Client: The binder covers a mostly helical surface of an ABM domain-containing protein from Enterobacterales. It is a nanobody, numbered sequentially along its chain rather than by an antibody scheme.

The target sequence is: MHSLINVIAYITAKPGHETIVERALKVAEQAVQAEAGCQSYVLTQDIQQPRRYVMLECWSSQDALDTHMQQPPFKTLLAEIDGLAELEVVVTKTLAE

The starting binder is: QWQLVESGGGLVQAGGSLRLSCTASGFPEPIYAWGWYRQTAGNEREWVALINSRGTTNYADSVKGRFTISRDNAKNTVYLQMNSLKPEDTAVYYCTASVFPDAFTLDVYWGQGTPVTVSS

Folding the sequences together gives this model.
Amino acid sequence: MHSLINVIAYITAKPGHETIVERALKVAEQAVQAEAGCQSYVLTQDIQQPRRYVMLECWSSQDALDTHMQQPPFKTLLAEIDGLAELEVVVTKTLAE
Amino acid sequence: QWQLVESGGGLVQAGGSLRLSCTASGFPEPIYAWGWYRQTAGNEREWVALINSRGTTNYADSVKGRFTISRDNAKNTVYLQMNSLKPEDTAVYYCTASVFPDAFTLDVYWGQGTPVTVSS
């Protein structure tokens, strides 16, 4: 079985920019569903900090993730949130047992 | 019937400059974001640059400081100014246009490509 790649992306909107940031993330969520190797791509929100969004992602391989990061939906998202939010990305593999 | 027409490619010596253009026509929606990609033989298309409707730009690390993307909304045109060209920049360059047909849908359209050759 090939090792899946998990991504936890934290997007914290600056005050006053929540609506713009959330909309940009929803656009990305919809567009990314069809990308090759996308196993899941789900937008969530921190219950305790509403300006903090978390994209929960799973990719079939590192190559699929690398390709995704080159595609127009992701590049468009980065341009949309530039200066309006802070982004932190953690990439993990699932530990066996 | 929509069209994306690239122009400005060709042969140039290393260290030289080229300016690529891509003009959109026949789109039912305003162009939201423009991009440039390039492809060498036997490889996947590589992202080069993007500019959105607010003028925010992003560049691939390999071209930062040498390439500049810009847009002219009145002419429905995107440009890629390529300076300090290297043989490694040799590729077919494609423009992309992205539109929002509704609030959450992003449609992406690709041009046919314009070849650029940088000789050493």

How do they meet?

Consultant: The binder's CDR3 loop reaches target Lys26, Val27 and Gln30, its framework lies over target Pro72 and Lys75, and CDR1 and CDR2 gather around target Glu80. Every structure and effect on binding here is computed, not measured.

Client: Binder Ala33, in CDR1, has no stable target contact. With alanine 33 to threonine, does the binder become less sticky?

Consultant: Yes, far less sticky in the prediction, with no reliable bound arrangement. There may be too little room for a branched side chain.

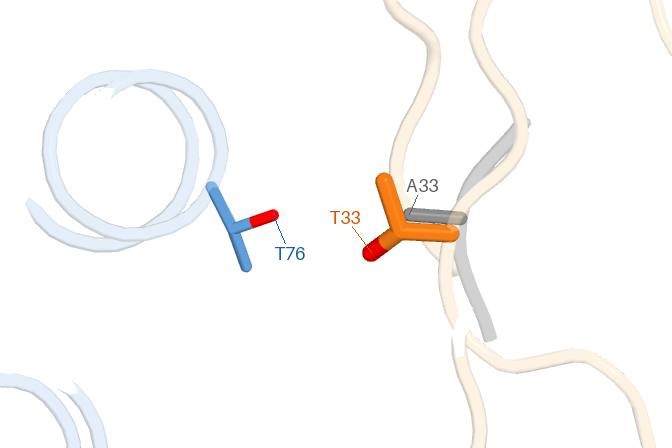
Alanine 33 to threonine near target Thr76, with the old side chain gray, the new one orange and target residues blue. Here and below, any dashes link polar atoms that lie close in one sampled model; the text follows the consensus of the predictions, so the two can differ.

Client: Binder Tyr32, also in CDR1, rests against target Glu80 and hydrogen-bonds to it. What's the binding verdict on tyrosine 32 to leucine?

Consultant: Unfavorable: weaker predicted binding, and the mutant's placement is uncertain. Leucine has neither the ring nor the hydroxyl, so it probably suits that acidic neighbor less well. The starting design stays.

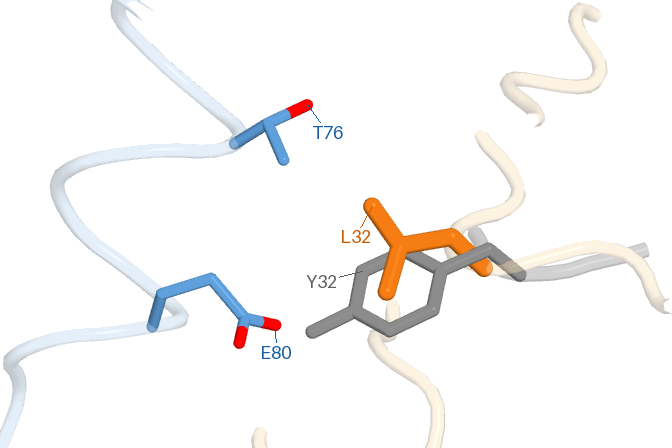
Tyrosine 32 to leucine, with target Thr76 and Glu80.

Client: In CDR2, Thr56 lies against target Ala79 and Asp82. Does binding get worse or better with threonine 56 to valine?

Consultant: Better, the prediction says. Valine keeps both contacts, and replacing a hydroxyl with a methyl in the same shape probably suits target Ala79. Binder Tyr32, Phe104 and Leu106 gain contact with target Thr76, Arg23 and Pro73 respectively, while target Glu80 loses its packing with binder Tyr32 and its hydrogen bond with binder Asn52. This becomes the best design so far.

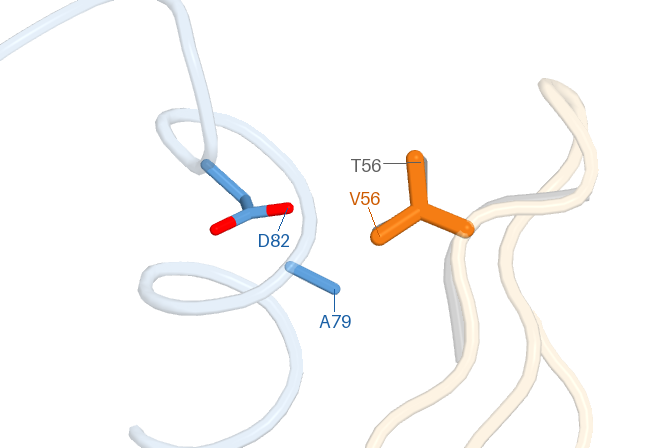
Threonine 56 to valine, with target Ala79 and Asp82.

Client: Leu106 in CDR3 now touches target Pro73 and Thr76. Does leucine 106 to valine make the binder less sticky?

Consultant: Yes, it is predicted to be much less sticky. The binder sits differently, with Val106 against target Lys26 and Gln30. The shorter side chain may be unable to fill leucine's place.

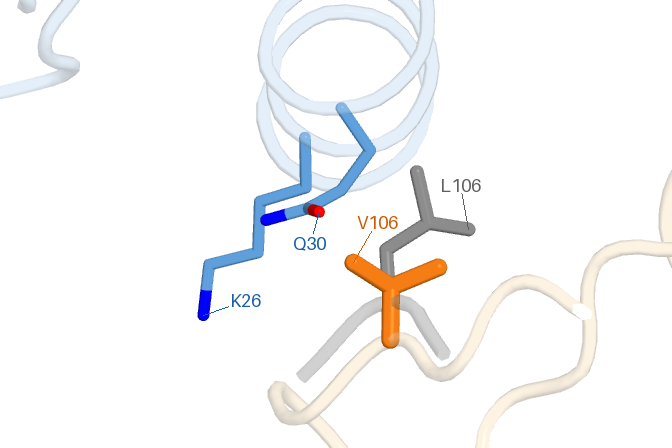
Leucine 106 to valine, with target Lys26 and Gln30 and the old binder overlaid on the new pose.

Client: With Val56 in place, binder Ala33 grazes target Thr76. What's the verdict on alanine 33 to threonine here?

Consultant: Strongly unfavorable: much weaker predicted binding, again without a dependable placement. Alanine's closeness to the target helix fits the idea that extra bulk crowds it.

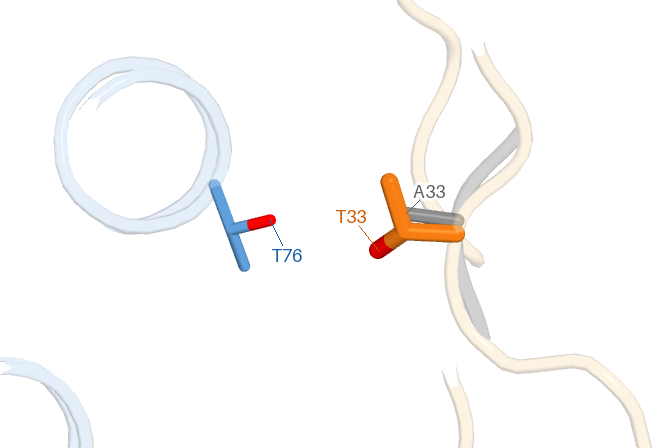
Alanine 33 to threonine, beside target Thr76.

Client: Phe100 in CDR3 leans on target Val27. Is binding worse or better with phenylalanine 100 to valine?

Consultant: Better, as modelled. Val100 only brushes target Arg23, but binder Tyr32 and Asn52 recover their interactions with target Glu80, and binder Leu50 reaches target Thr76. A hydrogen bond from binder Glu44 to target Thr67 is lost. Removing the ring may let the rest of the interface settle. The change joins Val56 in the best design so far.

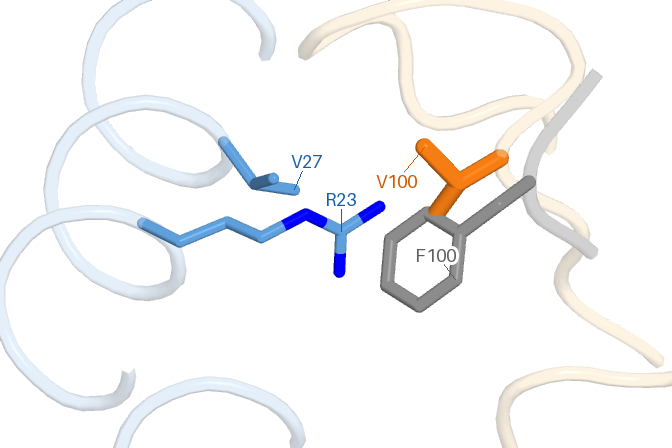
Phenylalanine 100 to valine, with target Arg23 and Val27.

Client: Phe104 in CDR3 covers target Arg23, Lys26 and Val27. Is the binder less sticky with phenylalanine 104 to tyrosine?

Consultant: No, it is predicted to be about equally sticky. Tyrosine covers the same residues, suggesting that the ring does the work and the hydroxyl adds little. Phenylalanine stays.

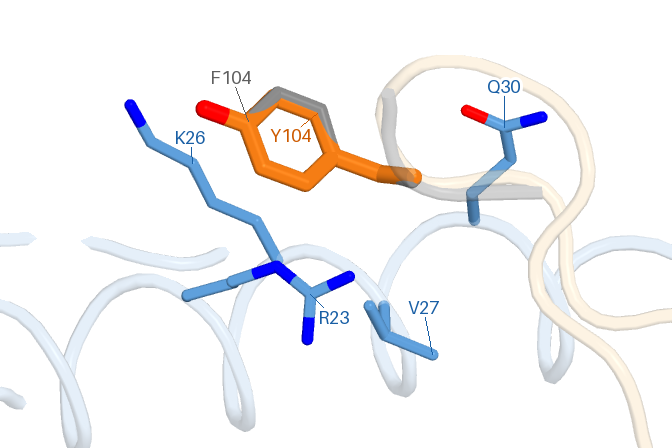
Phenylalanine 104 to tyrosine, with target Arg23, Lys26, Val27 and Gln30.

Client: Binder Leu106 now nestles among target Val27, Ala31 and Pro73. What's the verdict on leucine 106 to tryptophan?

Consultant: Unfavorable: far weaker predicted binding, with no convincing bound arrangement. The patch is nonpolar, but tryptophan's double ring is probably too large for it.

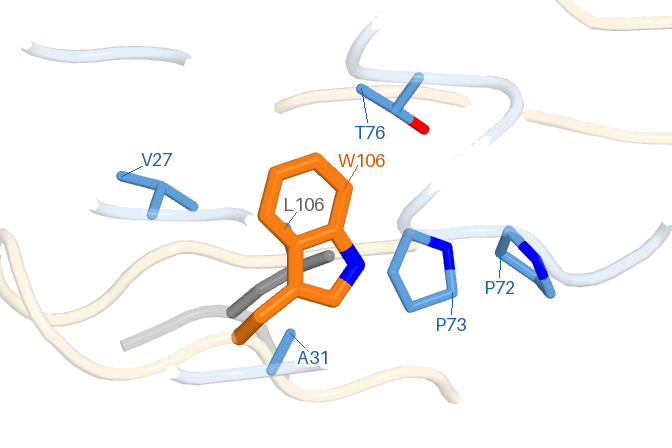
Leucine 106 to tryptophan, with target Val27, Ala31, Pro72, Pro73 and Thr76.

Client: Asn52 in CDR2 contacts target Ala79 and Glu80, hydrogen-bonding to Glu80 and to the Ala79 backbone. Does binding get worse or better with asparagine 52 to lysine?

Consultant: Much worse, most likely, and the prediction cannot place the mutant reliably. A positive charge near glutamate sounds attractive, but long, flexible lysine probably cannot reproduce the compact amide's hydrogen bonds.

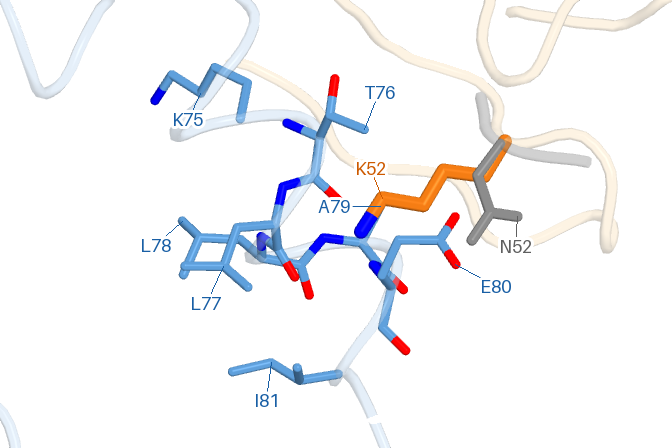
Asparagine 52 to lysine, overlaid on the earlier design's pose, with target Lys75 through Ile81.

Client: Leu50 in CDR2 sits against target Lys75 and Thr76. With leucine 50 to tyrosine, does the binder become less sticky?

Consultant: Yes, it is expected to be far less sticky, and no trustworthy arrangement emerges. A long, rigid aromatic side chain may hold the binder away from that helix.

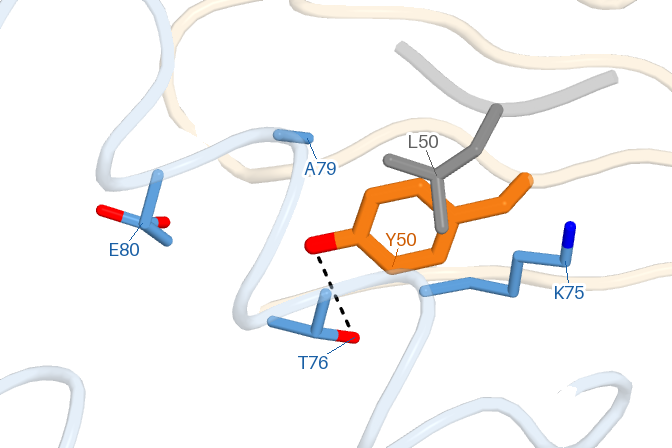
Leucine 50 to tyrosine, with target Lys75, Thr76, Ala79 and Glu80.

Client: Binder Val56 rests on target Ala79 and Asp82. What's the binding verdict on valine 56 to leucine?

Consultant: Unfavorable: much weaker computed binding. Leucine only skims those residues, and the backbone of binder Trp47 loses a hydrogen bond to target Gln70. Being nonpolar seems insufficient; the short, early-branching shape shared by valine and threonine probably fits better.

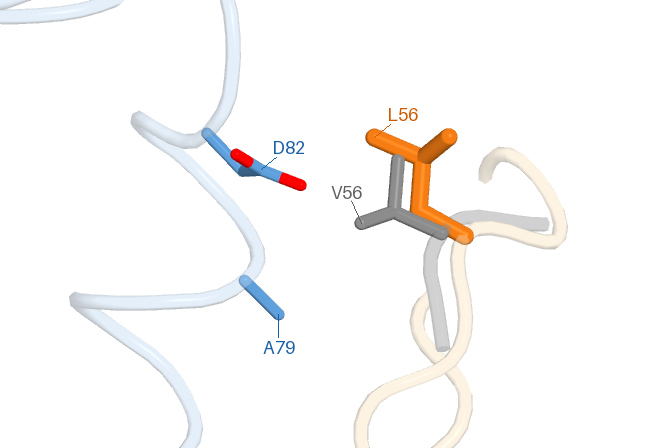
Valine 56 to leucine, with target Ala79 and Asp82.

Client: Binder Asn52 still bonds to target Glu80 and the Ala79 backbone. Is binding worse or better with asparagine 52 to threonine?

Consultant: Far worse, by prediction. Threonine touches both residues and bonds to Glu80, but misses the Ala79 backbone. Binder Trp47 also loses its bond to target Gln70, and binder Val56 its contact with target Asp82. Threonine may lack the reach to serve both hydrogen-bond partners.

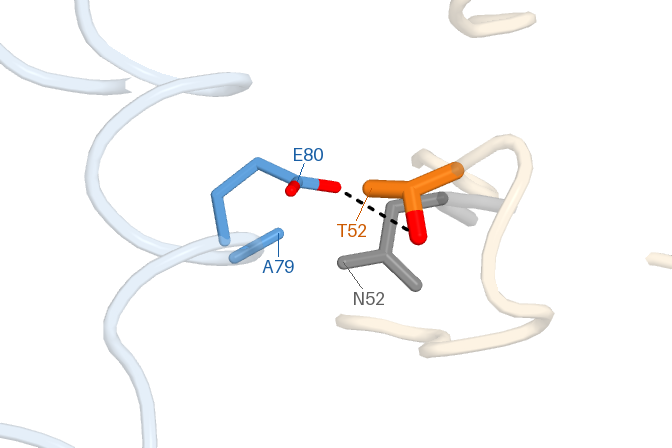
Asparagine 52 to threonine, with target Ala79 and Glu80.

Client: Asn58 in CDR2 makes only glancing contact with target Leu78 and Ala79. Does asparagine 58 to isoleucine leave the binder less sticky?

Consultant: No, it is predicted to become stickier. Isoleucine settles against target Lys75 and Ala79, probably giving lysine's hydrocarbon stem and alanine's methyl a nonpolar partner. The best design so far now carries Val56, Ile58 and Val100.

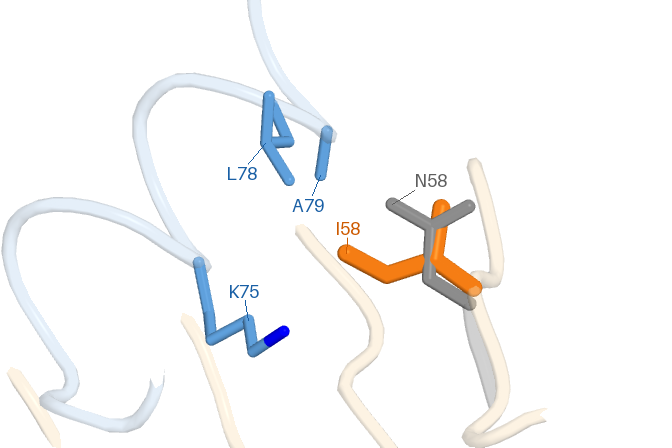
Asparagine 58 to isoleucine, with target Lys75, Leu78 and Ala79.

Client: In that design, binder Leu106 still meets target Val27, Ala31 and Pro73. What's the verdict on leucine 106 to phenylalanine?

Consultant: Unfavorable: weaker modelled binding. The ring keeps those contacts and adds target Pro72 and Thr76, but binder Phe104 leaves target Arg23, and binder Thr105 loses its hydrogen bond to target Gln30. The added bulk seems to gain local contact at its neighbors' expense.

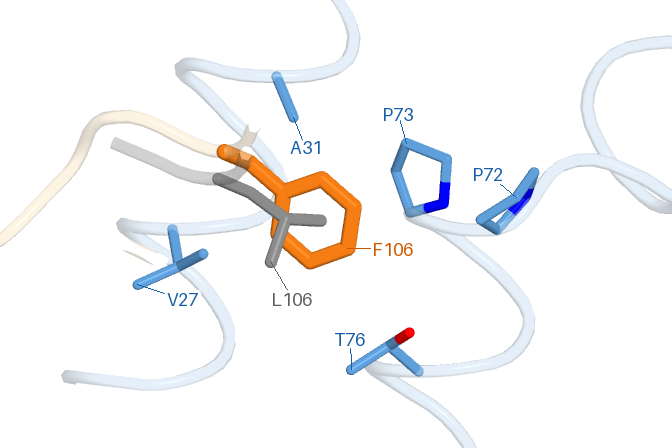
Leucine 106 to phenylalanine, with target Val27, Ala31, Pro72, Pro73 and Thr76.

Client: Binder Phe104 lies over target Arg23, Lys26 and Val27 as before. With binder Ile58 present, is binding worse or better with phenylalanine 104 to tyrosine?

Consultant: Most likely neither, according to the prediction. The ring keeps its partners, and a new hydrogen bond from the backbone of binder Ala103 to target Arg23 brings no clear benefit. The change is not kept.

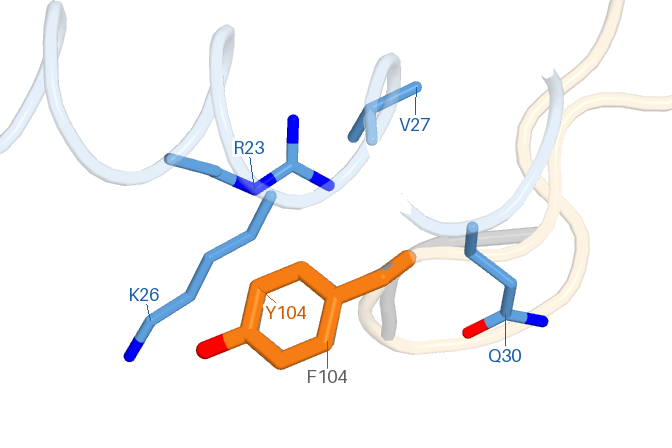
Phenylalanine 104 to tyrosine, beside target Arg23, Lys26, Val27 and Gln30.

Client: Here too, binder Asn52 touches target Ala79 and bonds to its backbone and to Glu80. Does asparagine 52 to threonine make this design less sticky?

Consultant: Yes, less sticky, as computed. Threonine lies against both residues but bonds to neither, and binder Val56 again loses target Asp82. Both threonine mutants lack the Ala79 backbone bond, which suggests that it matters.

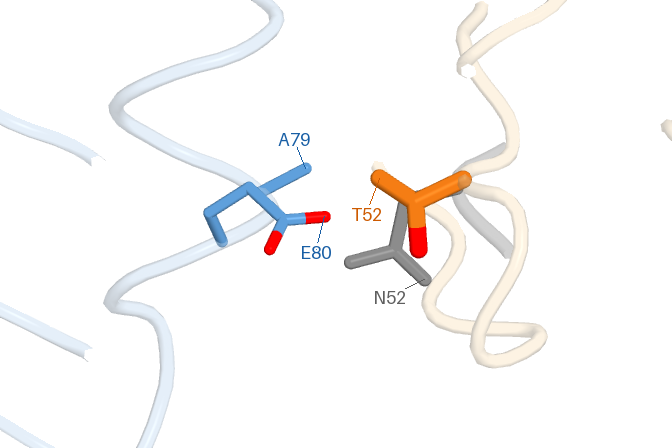
Asparagine 52 to threonine, beside target Ala79 and Glu80.

Client: Thr105 in CDR3 hydrogen-bonds to target Gln30. What's the binding verdict on threonine 105 to histidine?

Consultant: Unfavorable: far weaker predicted binding, with the binder's position left uncertain. Histidine can form hydrogen bonds, but its ring probably cannot fit where threonine's small hydroxyl does.

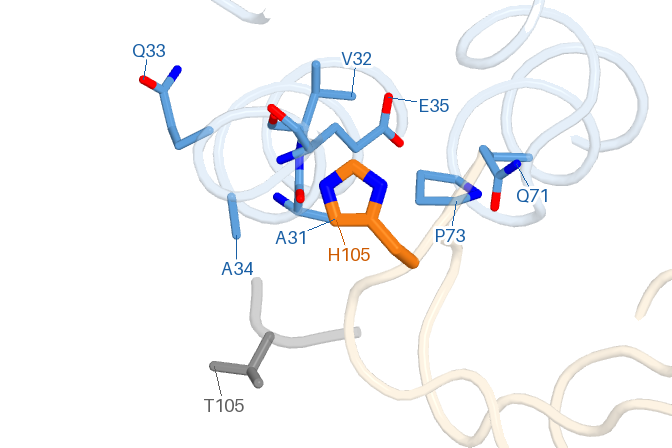
Threonine 105 to histidine, overlaid on the earlier design's pose, with target Ala31 through Glu35, Gln71 and Pro73.

Client: Arg54 in CDR2 forms a salt bridge with target Glu80 and hydrogen-bonds to its backbone. Does binding get worse or better with arginine 54 to glutamate?

Consultant: Much worse, the prediction says. Glu54 has no lasting target contact, and the binder shifts. The reversed charge probably turns attraction to target Glu80 into repulsion.

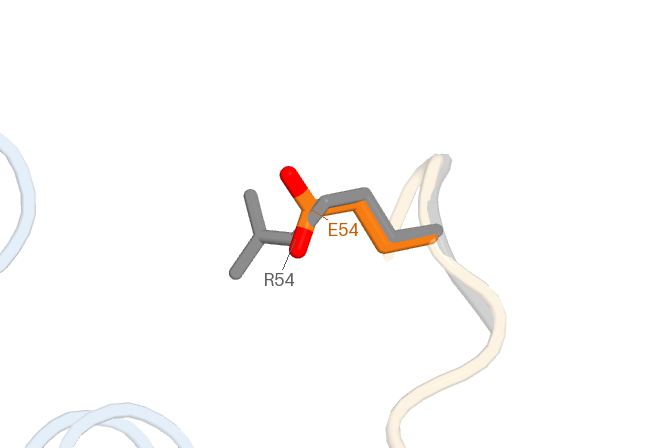
Arginine 54 to glutamate, with the old binder overlaid on the new pose.

Client: Which design comes out best overall?

Consultant: The one combining threonine 56 to valine, asparagine 58 to isoleucine and phenylalanine 100 to valine. It is predicted to bind far better than the starting design, and its interface is modelled with confidence.

Its sequence is: QWQLVESGGGLVQAGGSLRLSCTASGFPEPIYAWGWYRQTAGNEREWVALINSRGVTIYADSVKGRFTISRDNAKNTVYLQMNSLKPEDTAVYYCTASVVPDAFTLDVYWGQGTPVTVSS

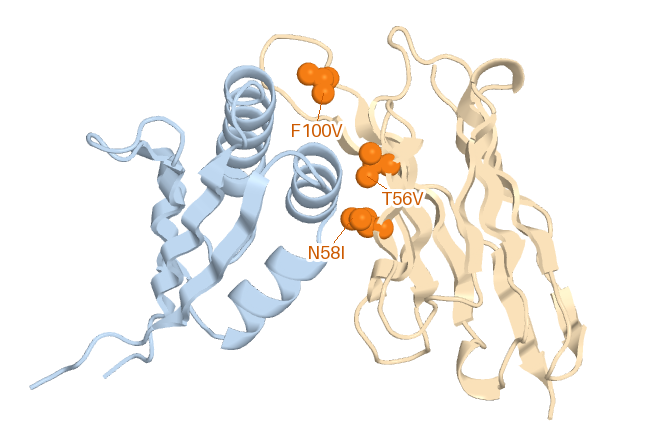
The whole final complex, with the target pale blue, the binder pale orange and the side chains that differ from the start as orange spheres.

Client: So what does this target want from a binder?

Consultant: Around target Ala79 and Glu80, the predictions favor precise polar partners: the binder's Asn52 amide and positive Arg54, with Tyr32 alongside. Next to these, they favor aliphatic binder side chains of the right shape, namely Leu50, Val56 and Ile58, along the target stretch from Lys75 to Asp82.

In CDR3, they favor a medium-sized leucine at 106 against target Val27, Ala31 and Pro73, a small hydrogen-bonding threonine at 105 for target Gln30, either phenylalanine or tyrosine at 104, and valine over phenylalanine at 100. Binder Tyr37, Glu44, Trp47, Val108 and Trp110 complete the interface around target Thr67, Gln70, Pro72 and Lys75, though no mutant tests them.

On the binder, the predictions argue against extra bulk at 33, 50, 56 or 105, a smaller or larger residue at 106, leucine at 32, lysine or threonine at 52, and a negative charge at 54.